# Side-chain substitutions in a minibinder against a DinB family protein

## Target and site

The target is a DinB family protein from a Flavobacteriales bacterium, possibly one domain of a longer chain.

Target sequence: MKNKRANAMTGSLILSLQRHQQVFAGLFANVSRDQINWRSERGKWNMLEAVCHLLDEEREDFRARVKSILDDPTQPLPPIDPEGWVITRKYAEQDFDITVTGFLNERETSVAWLKSLKDPQWDNTYQHPKLGPMSARLFLTNWVAHDLLHIRQITRMHYQYLAANTDISLDYAGKW

The site includes a charged loop at S40–W45, a proline-rich stretch at P76–I87, and a strand-and-loop segment at Y126–M134. Neighbouring helices contribute E57, D61, R65, R152 and Q153. The binder has 68 residues in three helices and meets the site through the first two.

Starting binder sequence: GKEEKADRRIELLKRLHAVSKRIKNQKISPDDRTFAEFLAKFALHLLQDPDDFDLAEALIEAIRAVLD

Predicted starting complex, target first:
Amino acid sequence: MKNKRANAMTGSLILSLQRHQQVFAGLFANVSRDQINWRSERGKWNMLEAVCHLLDEEREDFRARVKSILDDPTQPLPPIDPEGWVITRKYAEQDFDITVTGFLNERETSVAWLKSLKDPQWDNTYQHPKLGPMSARLFLTNWVAHDLLHIRQITRMHYQYLAANTDISLDYAGKW
Amino acid sequence: GKEEKADRRIELLKRLHAVSKRIKNQKISPDDRTFAEFLAKFALHLLQDPDDFDLAEALIEAIRAVLD
Repeated sequence: MKNKRANAMTGSLILSLQRHQQVFAGLFANVSRDQINWRSERGKWNMLEAVCHLLDEEREDFRARVKSILDDPTQPLPPIDPEGWVITRKYAEQDFDITVTGFLNERETSVAWLKSLKDPQWDNTYQHPKLGPMSARLFLTNWVAHDLLHIRQITRMHYQYLAANTDISLDYAGKW
Repeated sequence: GKEEKADRRIELLKRLHAVSKRIKNQKISPDDRTFAEFLAKFALHLLQDPDDFDLAEALIEAIRAVLD
């Protein structure tokens, strides 16, 4: 039965979210205030805004939407406002260390919650007339993908800051 | 150049902000809200790469069409 293989893949996705907690912790560790606030270009996020986004997406997007679909896939999805939050929640004015700790703690809560689920119906599906079927499995899978895209983004912020703060060519290391 | 790409990013971010406020404050169906939210989140991430600005702009206009 395909459900057994699909559920094993779901377990792997949950373990990926758990592993990513340590990756993010390493990426945010010992970052100077100058680097935290630095932008490679006007209008791009700095590292503080990126972690604020991760924190709010954890609580109010991915975890909330997975839970909503698992609980009752016929109900409207919880609202999100990721662009608006940047401004209304004043991301650029937040404390970096508090926000990093908050995100890492929320990830720990998310993983513990996911592991606690008893026979979760991952194929519960919100039927959207334009976007099509939106299952709990879809949101869990995209949660992992979203992590990977932001890990790449934050790694690039580190690389670009290094490049901006040295006269030494980085070509020996390779190219993006 | 770089200044022109940054100027366009900032202009598109202002337009995205305007439609994001409308998604939050305007009375629309839950399905239209979810669709508009998806497009807005996608556009927000696309605006990190200048190669994706045309797609981001198209998504912002699609949000406008849902809201109008």

All structures and outcomes here are computed, and none has been checked by experiment. Each design makes substitutions in the template, the most favourable binder up to that point, and is compared with it.

## Design 1: D31A and T34D

In binder helix 2, D31 hydrogen-bonds to target Y126 and lies against H128 and P129, while T34 rests on target H128. The modelled interaction gets much weaker, and no reliable binding arrangement emerges. Alanine cannot supply the side-chain hydrogen bond, and aspartate may put charge where close packing is needed; either could be responsible.

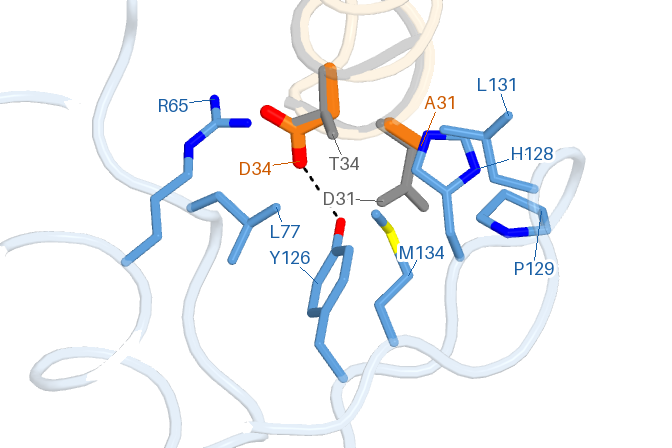
T34D and D31A are shown near target Y126, H128 and P129, with old side chains gray, new ones orange and target residues blue. Here and below, any dashes link polar atoms that lie close in one sampled model; only those that persist from model to model count as bonds in the text.

## Design 2: R9E and K24R

Binder R9, in helix 1, forms a salt bridge with target E41 and lies along G43 and K44. Binder K24 only grazes target D81. This pair weakens the modelled interaction sharply, leaving the binder's placement uncertain. Charge reversal is the likelier cause, since E9 would repel target E41, whereas K24R preserves the charge.

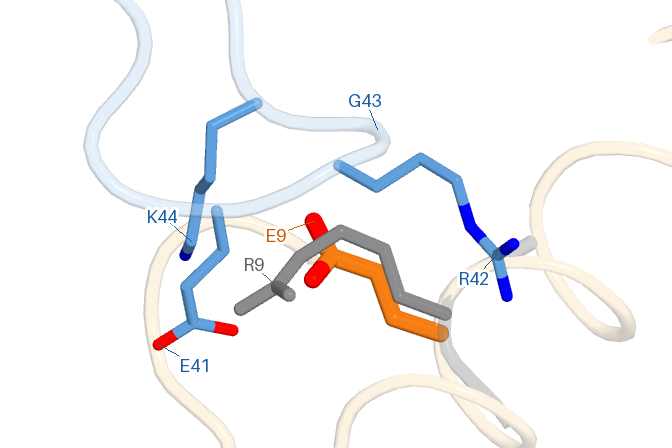
R9E is shown beside target E41, R42, G43 and K44.

## Design 3: F35Y and A62E

Binder F35 sits against target H128, K130 and L131; A62, in helix 3, has no lasting target contact. The modelled interaction gets stronger, and this design becomes the template. Y35 keeps the same partners and E62 remains off the interface, so the contacts do not explain the gain. A ring with a polar tip may suit this partly polar patch.

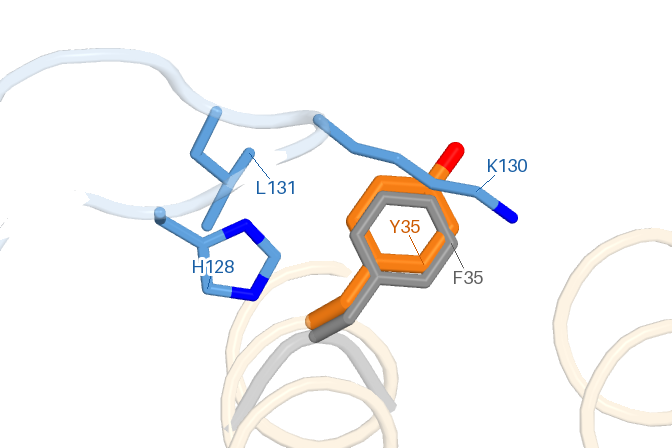
F35Y is shown with target H128, K130 and L131.

## Design 4: G1S and K5R

Neither G1, at the binder's N-terminus, nor K5, in helix 1, touches the target consistently. The result is a stronger modelled interaction, and both substitutions join the template. S1 stays clear, but R5 now lies against target E41 and forms a salt bridge with it. Binder A6 also gains a backbone hydrogen bond to that residue. Arginine's longer reach and broad charged group probably account for the gain, although the substitutions are not tested separately.

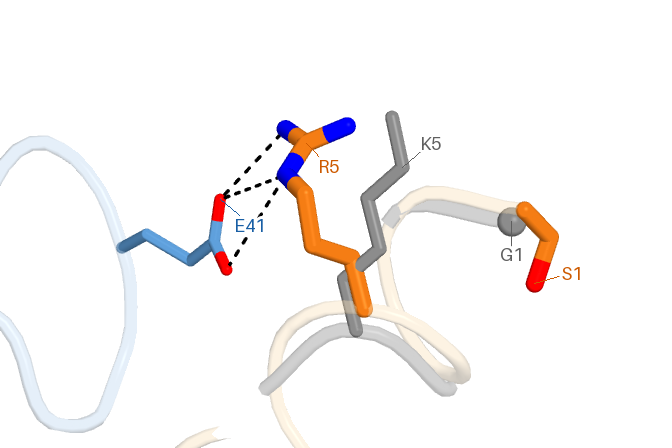
K5R and G1S are shown with target E41.

## Design 5: E3I and E37N

Binder E3 pairs with target R42. Binder E37, in helix 2, pairs with target R65, lies against P79 and I80, and hydrogen-bonds to the I80 backbone. With both replaced, the modelled interaction is far weaker. I3 leaves the target, and N37 keeps the I80 contacts but loses R65 and P79. The shorter, neutral side chain at 37 plausibly matters, though its share is unknown.

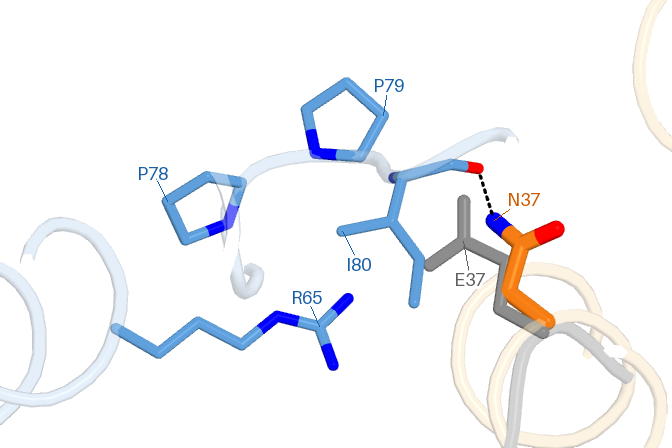
E37N is shown with target R65, P78, P79 and I80.

## Design 6: R5Y and S20N

Binder R5 holds the salt bridge to target E41, and S20, further along helix 1, hydrogen-bonds to target E83. A large drop in the modelled interaction follows. Y5 hardly reaches E41, and the backbone bond from binder A6 disappears. N20 hydrogen-bonds to both target D81 and E83, so the lost charge pair is the more apparent explanation.

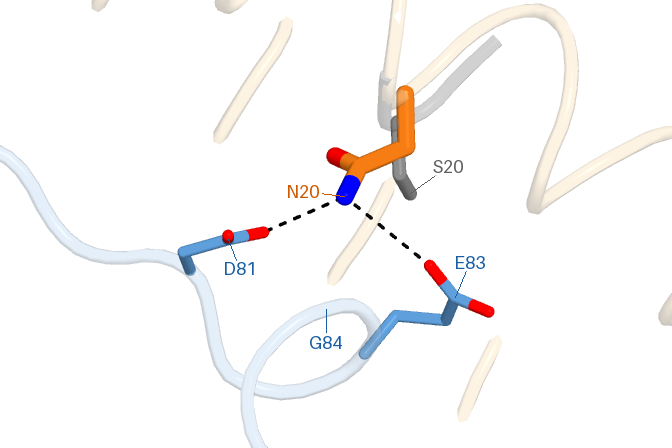
S20N is shown with target D81, E83 and G84.

## Design 7: E3K and D31N

These substitutions alter binder E3, the partner of target R42, and binder D31, which bonds to target Y126 and H128. The modelled interaction is essentially unchanged, and the template stays. N31 reproduces the aspartate's contacts, suggesting that shape and hydrogen bonding matter more there than charge. K3 only brushes R42, so that salt bridge appears dispensable, which points to E37N as the costlier substitution in design 5.

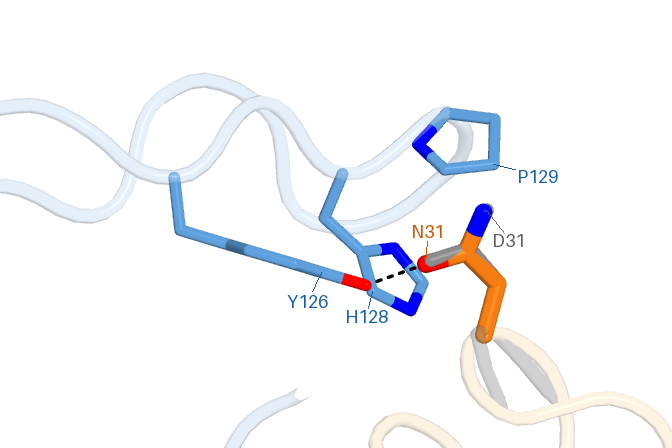
D31N is shown with target Y126, H128 and P129.

## Design 8: R33F and D51A

Binder R33, in helix 2, leans on target P79, and binder D51, in a loop, forms a salt bridge with target K44. The modelled interaction becomes much weaker. F33 still meets P79, but A51 makes no lasting contact, and binder S20 loses target E83. Removing the K44 charge pair is a plausible cause, though the ring at 33 may also contribute.

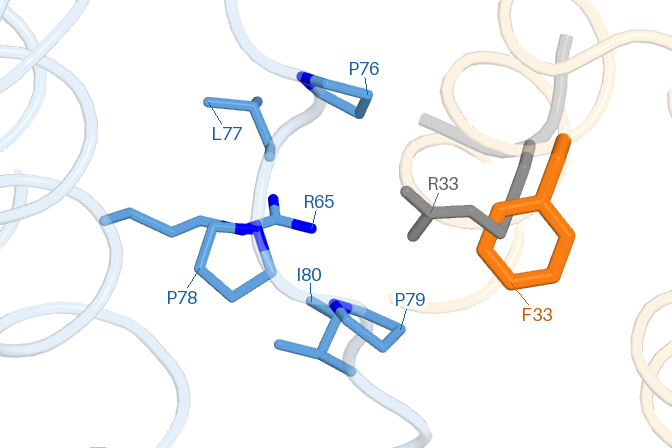
R33F is shown with target R65 and the P76–I80 stretch.

## Design 9: L16V and R33M

Binder L16, in helix 1, rests on target E83, and R33 on target P79. Together these substitutions greatly weaken the modelled interaction. V16 retains its contact, while M33 loses hold of P79. Both hydrophobic replacements of R33 accompany large losses, hinting that arginine suits this position, although valine's poorer fit in helices could also matter.

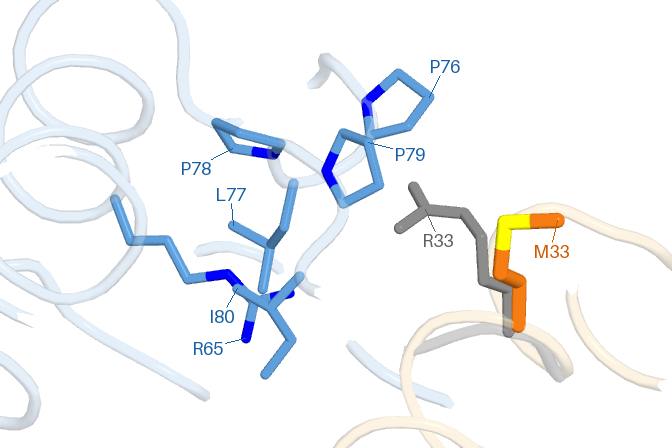
R33M is shown with target R65 and the P76–I80 stretch.

## Design 10: S20T and H45D

Binder S20 hydrogen-bonds to target E83, and binder H45, in helix 2, to target H53, H146 and H150. The modelled interaction holds about level, so the template is retained. T20 preserves the hydroxyl and its bond. D45 gives up the histidine contacts, which suggests they contribute little.

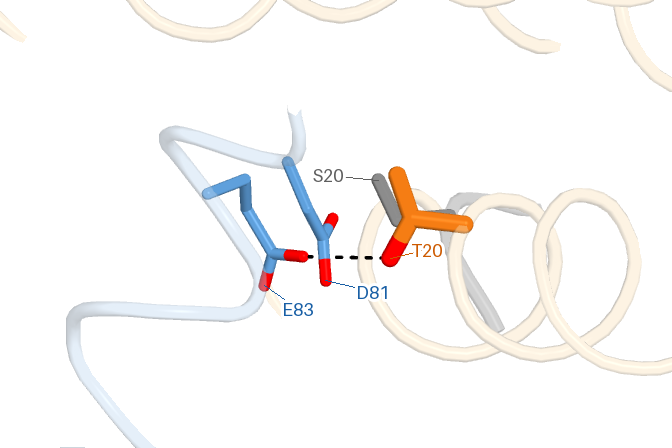
S20T is shown with target D81 and E83.

## Design 11: E3W and R5Q

Binder E3 and R5 form salt bridges with target R42 and E41, respectively. Replacing them leaves a far weaker modelled interaction. W3 and Q5 make only glancing contact with those residues. Because E3K was tolerated, losing the positive charge at 5 is the likelier cause, though tryptophan's bulk cannot be excluded.

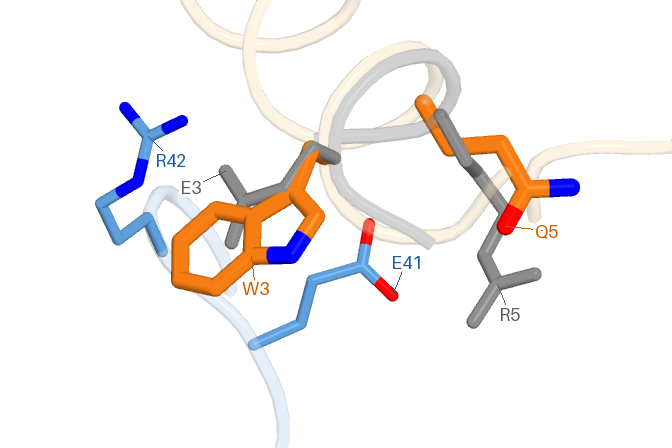
R5Q and E3W are shown with target E41 and R42.

## Design 12: L16D and T34V

Binder L16 contacts target E83, and T34 contacts target H128. Here the modelled interaction gets weaker. V34 extends its contacts to target L77, Y126 and M134, a largely nonpolar patch. D16, however, puts an acid against E83, and binder S20 loses its bond to that residue. Repulsion may outweigh any benefit from the valine.

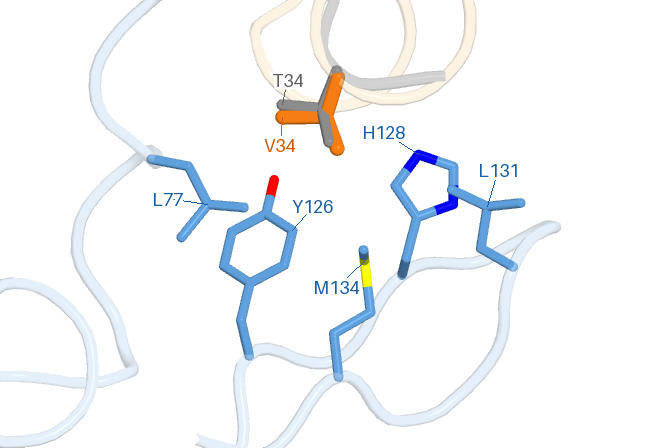
T34V is shown with target L77, Y126, H128, L131 and M134.

## Design 13: R9H and H17Y

Binder R9 pairs with target E41, while H17, also in helix 1, hydrogen-bonds to target E83 and touches I87. The design has a weaker modelled interaction. H9 stays against target G43 and K44 without the salt bridge, and Y17 lies on G84 and I87, away from E83. Each gives up a polar link to a target acid, so either may contribute.

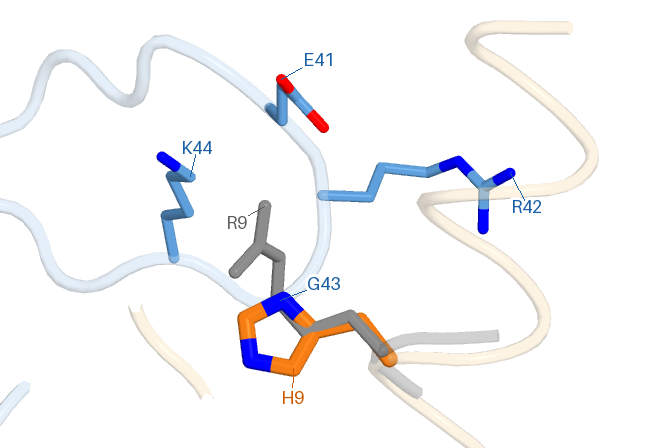
R9H is shown with target E41, R42, G43 and K44.

## Design 14: P50A and A65K

Binder P50, at the end of helix 2, just brushes target R152, and binder A65, in helix 3, has no lasting contact. The modelled interaction strengthens, and both substitutions enter the template. Neither new side chain engages the target. Binder Q48 gains a backbone hydrogen bond to target Q153, and I10 reaches target G43, while binder H45 loses bonds to target histidines. Removing proline may let the helix end settle differently, but any such effect is indirect and unconfirmed.

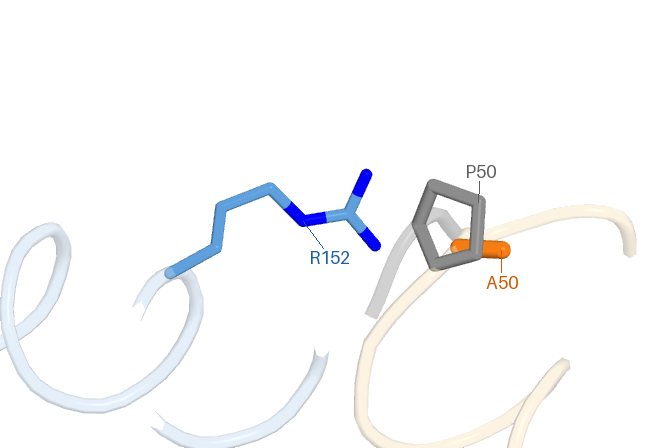
P50A is shown with target R152.

## Design 15: R9Y and F38L

Binder R9 bridges to target E41, and F38, in helix 2, lies against target L131. Relative to the template, the modelled interaction is weaker. Y9 hydrogen-bonds to the target G43 backbone but loses the salt bridge, and L38 still touches L131. Each replacement of R9 removes its positive charge and accompanies a decline, suggesting a need for that charge.

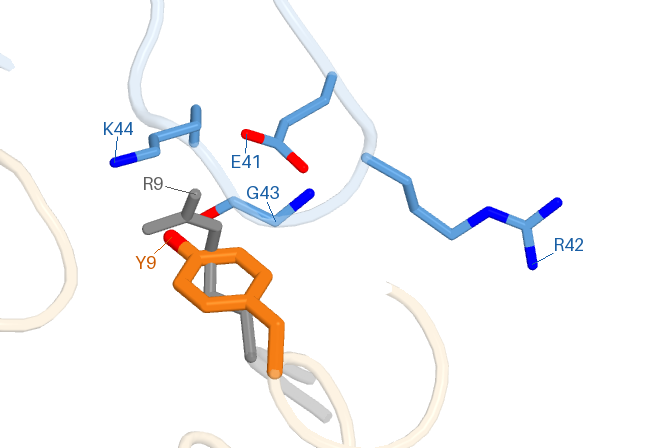
R9Y is shown with target E41, R42, G43 and K44.

## Design 16: L16K and E37K

Binder L16 rests on target E83, and E37 engages target R65, P79 and I80. The modelled interaction weakens greatly. K16 makes no lasting contact despite the nearby acid, and binder H17 also loses E83. K37 keeps only the bond to the I80 backbone. A positive charge in place of R65's acidic partner probably explains much of the loss.

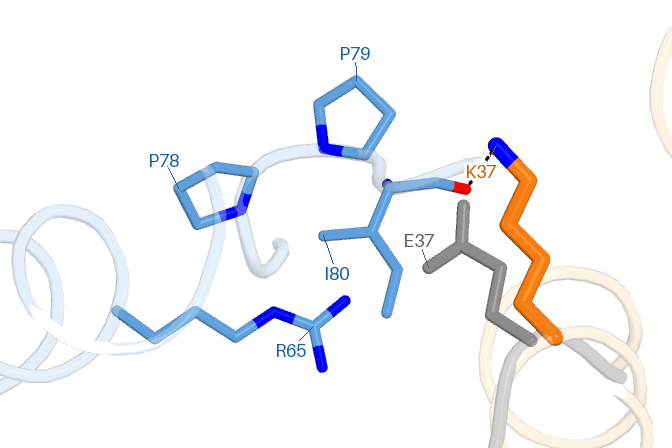
E37K is shown with target R65, P78, P79 and I80.

## Design 17: F38I and Q48F

Binder F38 touches target L131. Binder Q48, late in helix 2, lies against target K44 and W45 and hydrogen-bonds to the G43 and W45 backbone and to Q153. These substitutions make the modelled interaction weaker. I38 contacts target L131 and M134, while F48 keeps the packing but none of the hydrogen bonds. Their loss is the likelier cause, although both aliphatic replacements of F38 also accompany declines.

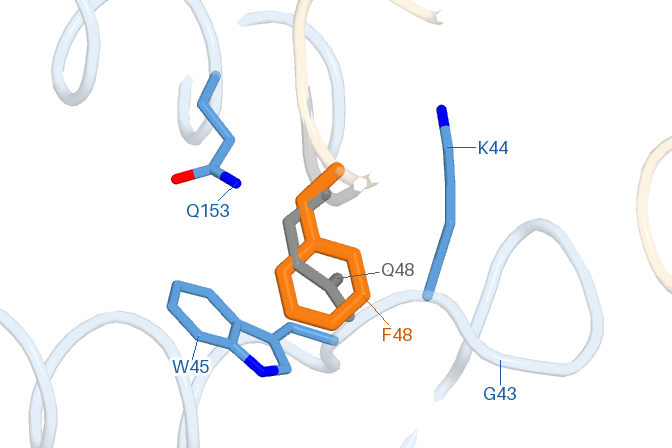
Q48F is shown with target G43, K44, W45 and Q153.

## Design 18: A6K and E37F

Binder A6 fits against target E41 and R42, with a backbone bond to E41, and E37 pairs with target R65. The modelled interaction ends up much weaker. K6 scarcely meets E41 and may crowd the loop. F37 lies on target I80 and D81 without the salt bridge, which is missing in every replacement at this position.

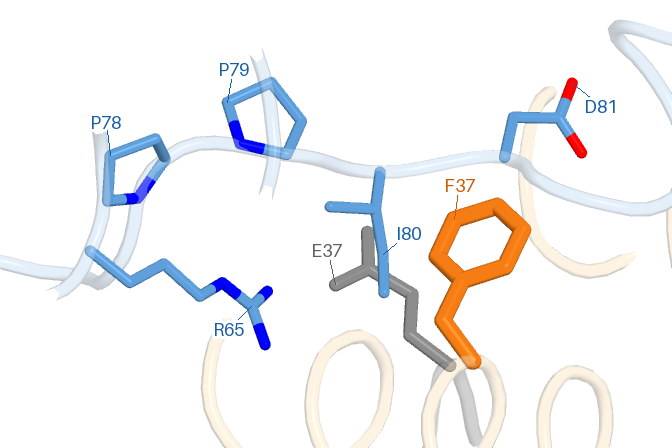
E37F is shown with target R65 and the P78–D81 stretch.

## Final binder

Design 14 is the best overall, carrying G1S, K5R, F35Y, P50A, A62E and A65K. Its modelled interaction is far stronger than that of the starting binder, and its interface is predicted with confidence.

Final binder sequence: SKEERADRRIELLKRLHAVSKRIKNQKISPDDRTYAEFLAKFALHLLQDADDFDLAEALIEEIRKVLD

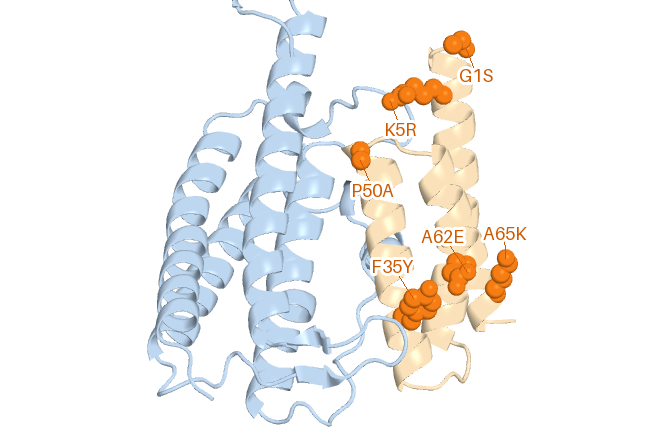
The final complex is shown with the target pale blue, the binder pale orange and side chains that differ from the start as orange spheres.

## What the predictions favor

Substitutions always come in pairs here, so preferences at single positions are inferences. Along binder helix 1, the predictions favor arginines at 5 and 9 facing target E41, with a small residue at 6. Around target E83 they favor leucine at 16, histidine at 17 and serine or threonine at 20.

In binder helix 2, the most consistent preference is glutamate at 37, opposite target R65. Aspartate or asparagine at 31 suits target Y126, and tyrosine at 35 and phenylalanine at 38 suit the patch around target L131. Binder R33, Q48 and D51 also appear worth keeping, as does alanine in place of proline at 50. Binder D7 and K41 form salt bridges with target R42 and with E57 and D61, respectively, but remain untested.

Binder position 3 tolerates lysine, and 45 tolerates aspartate. The predictions disfavor removing or reversing the charges that face target E41 and R65, placing an acid against target E83, and trading hydrogen bonds to the target's loop backbone for hydrophobic bulk.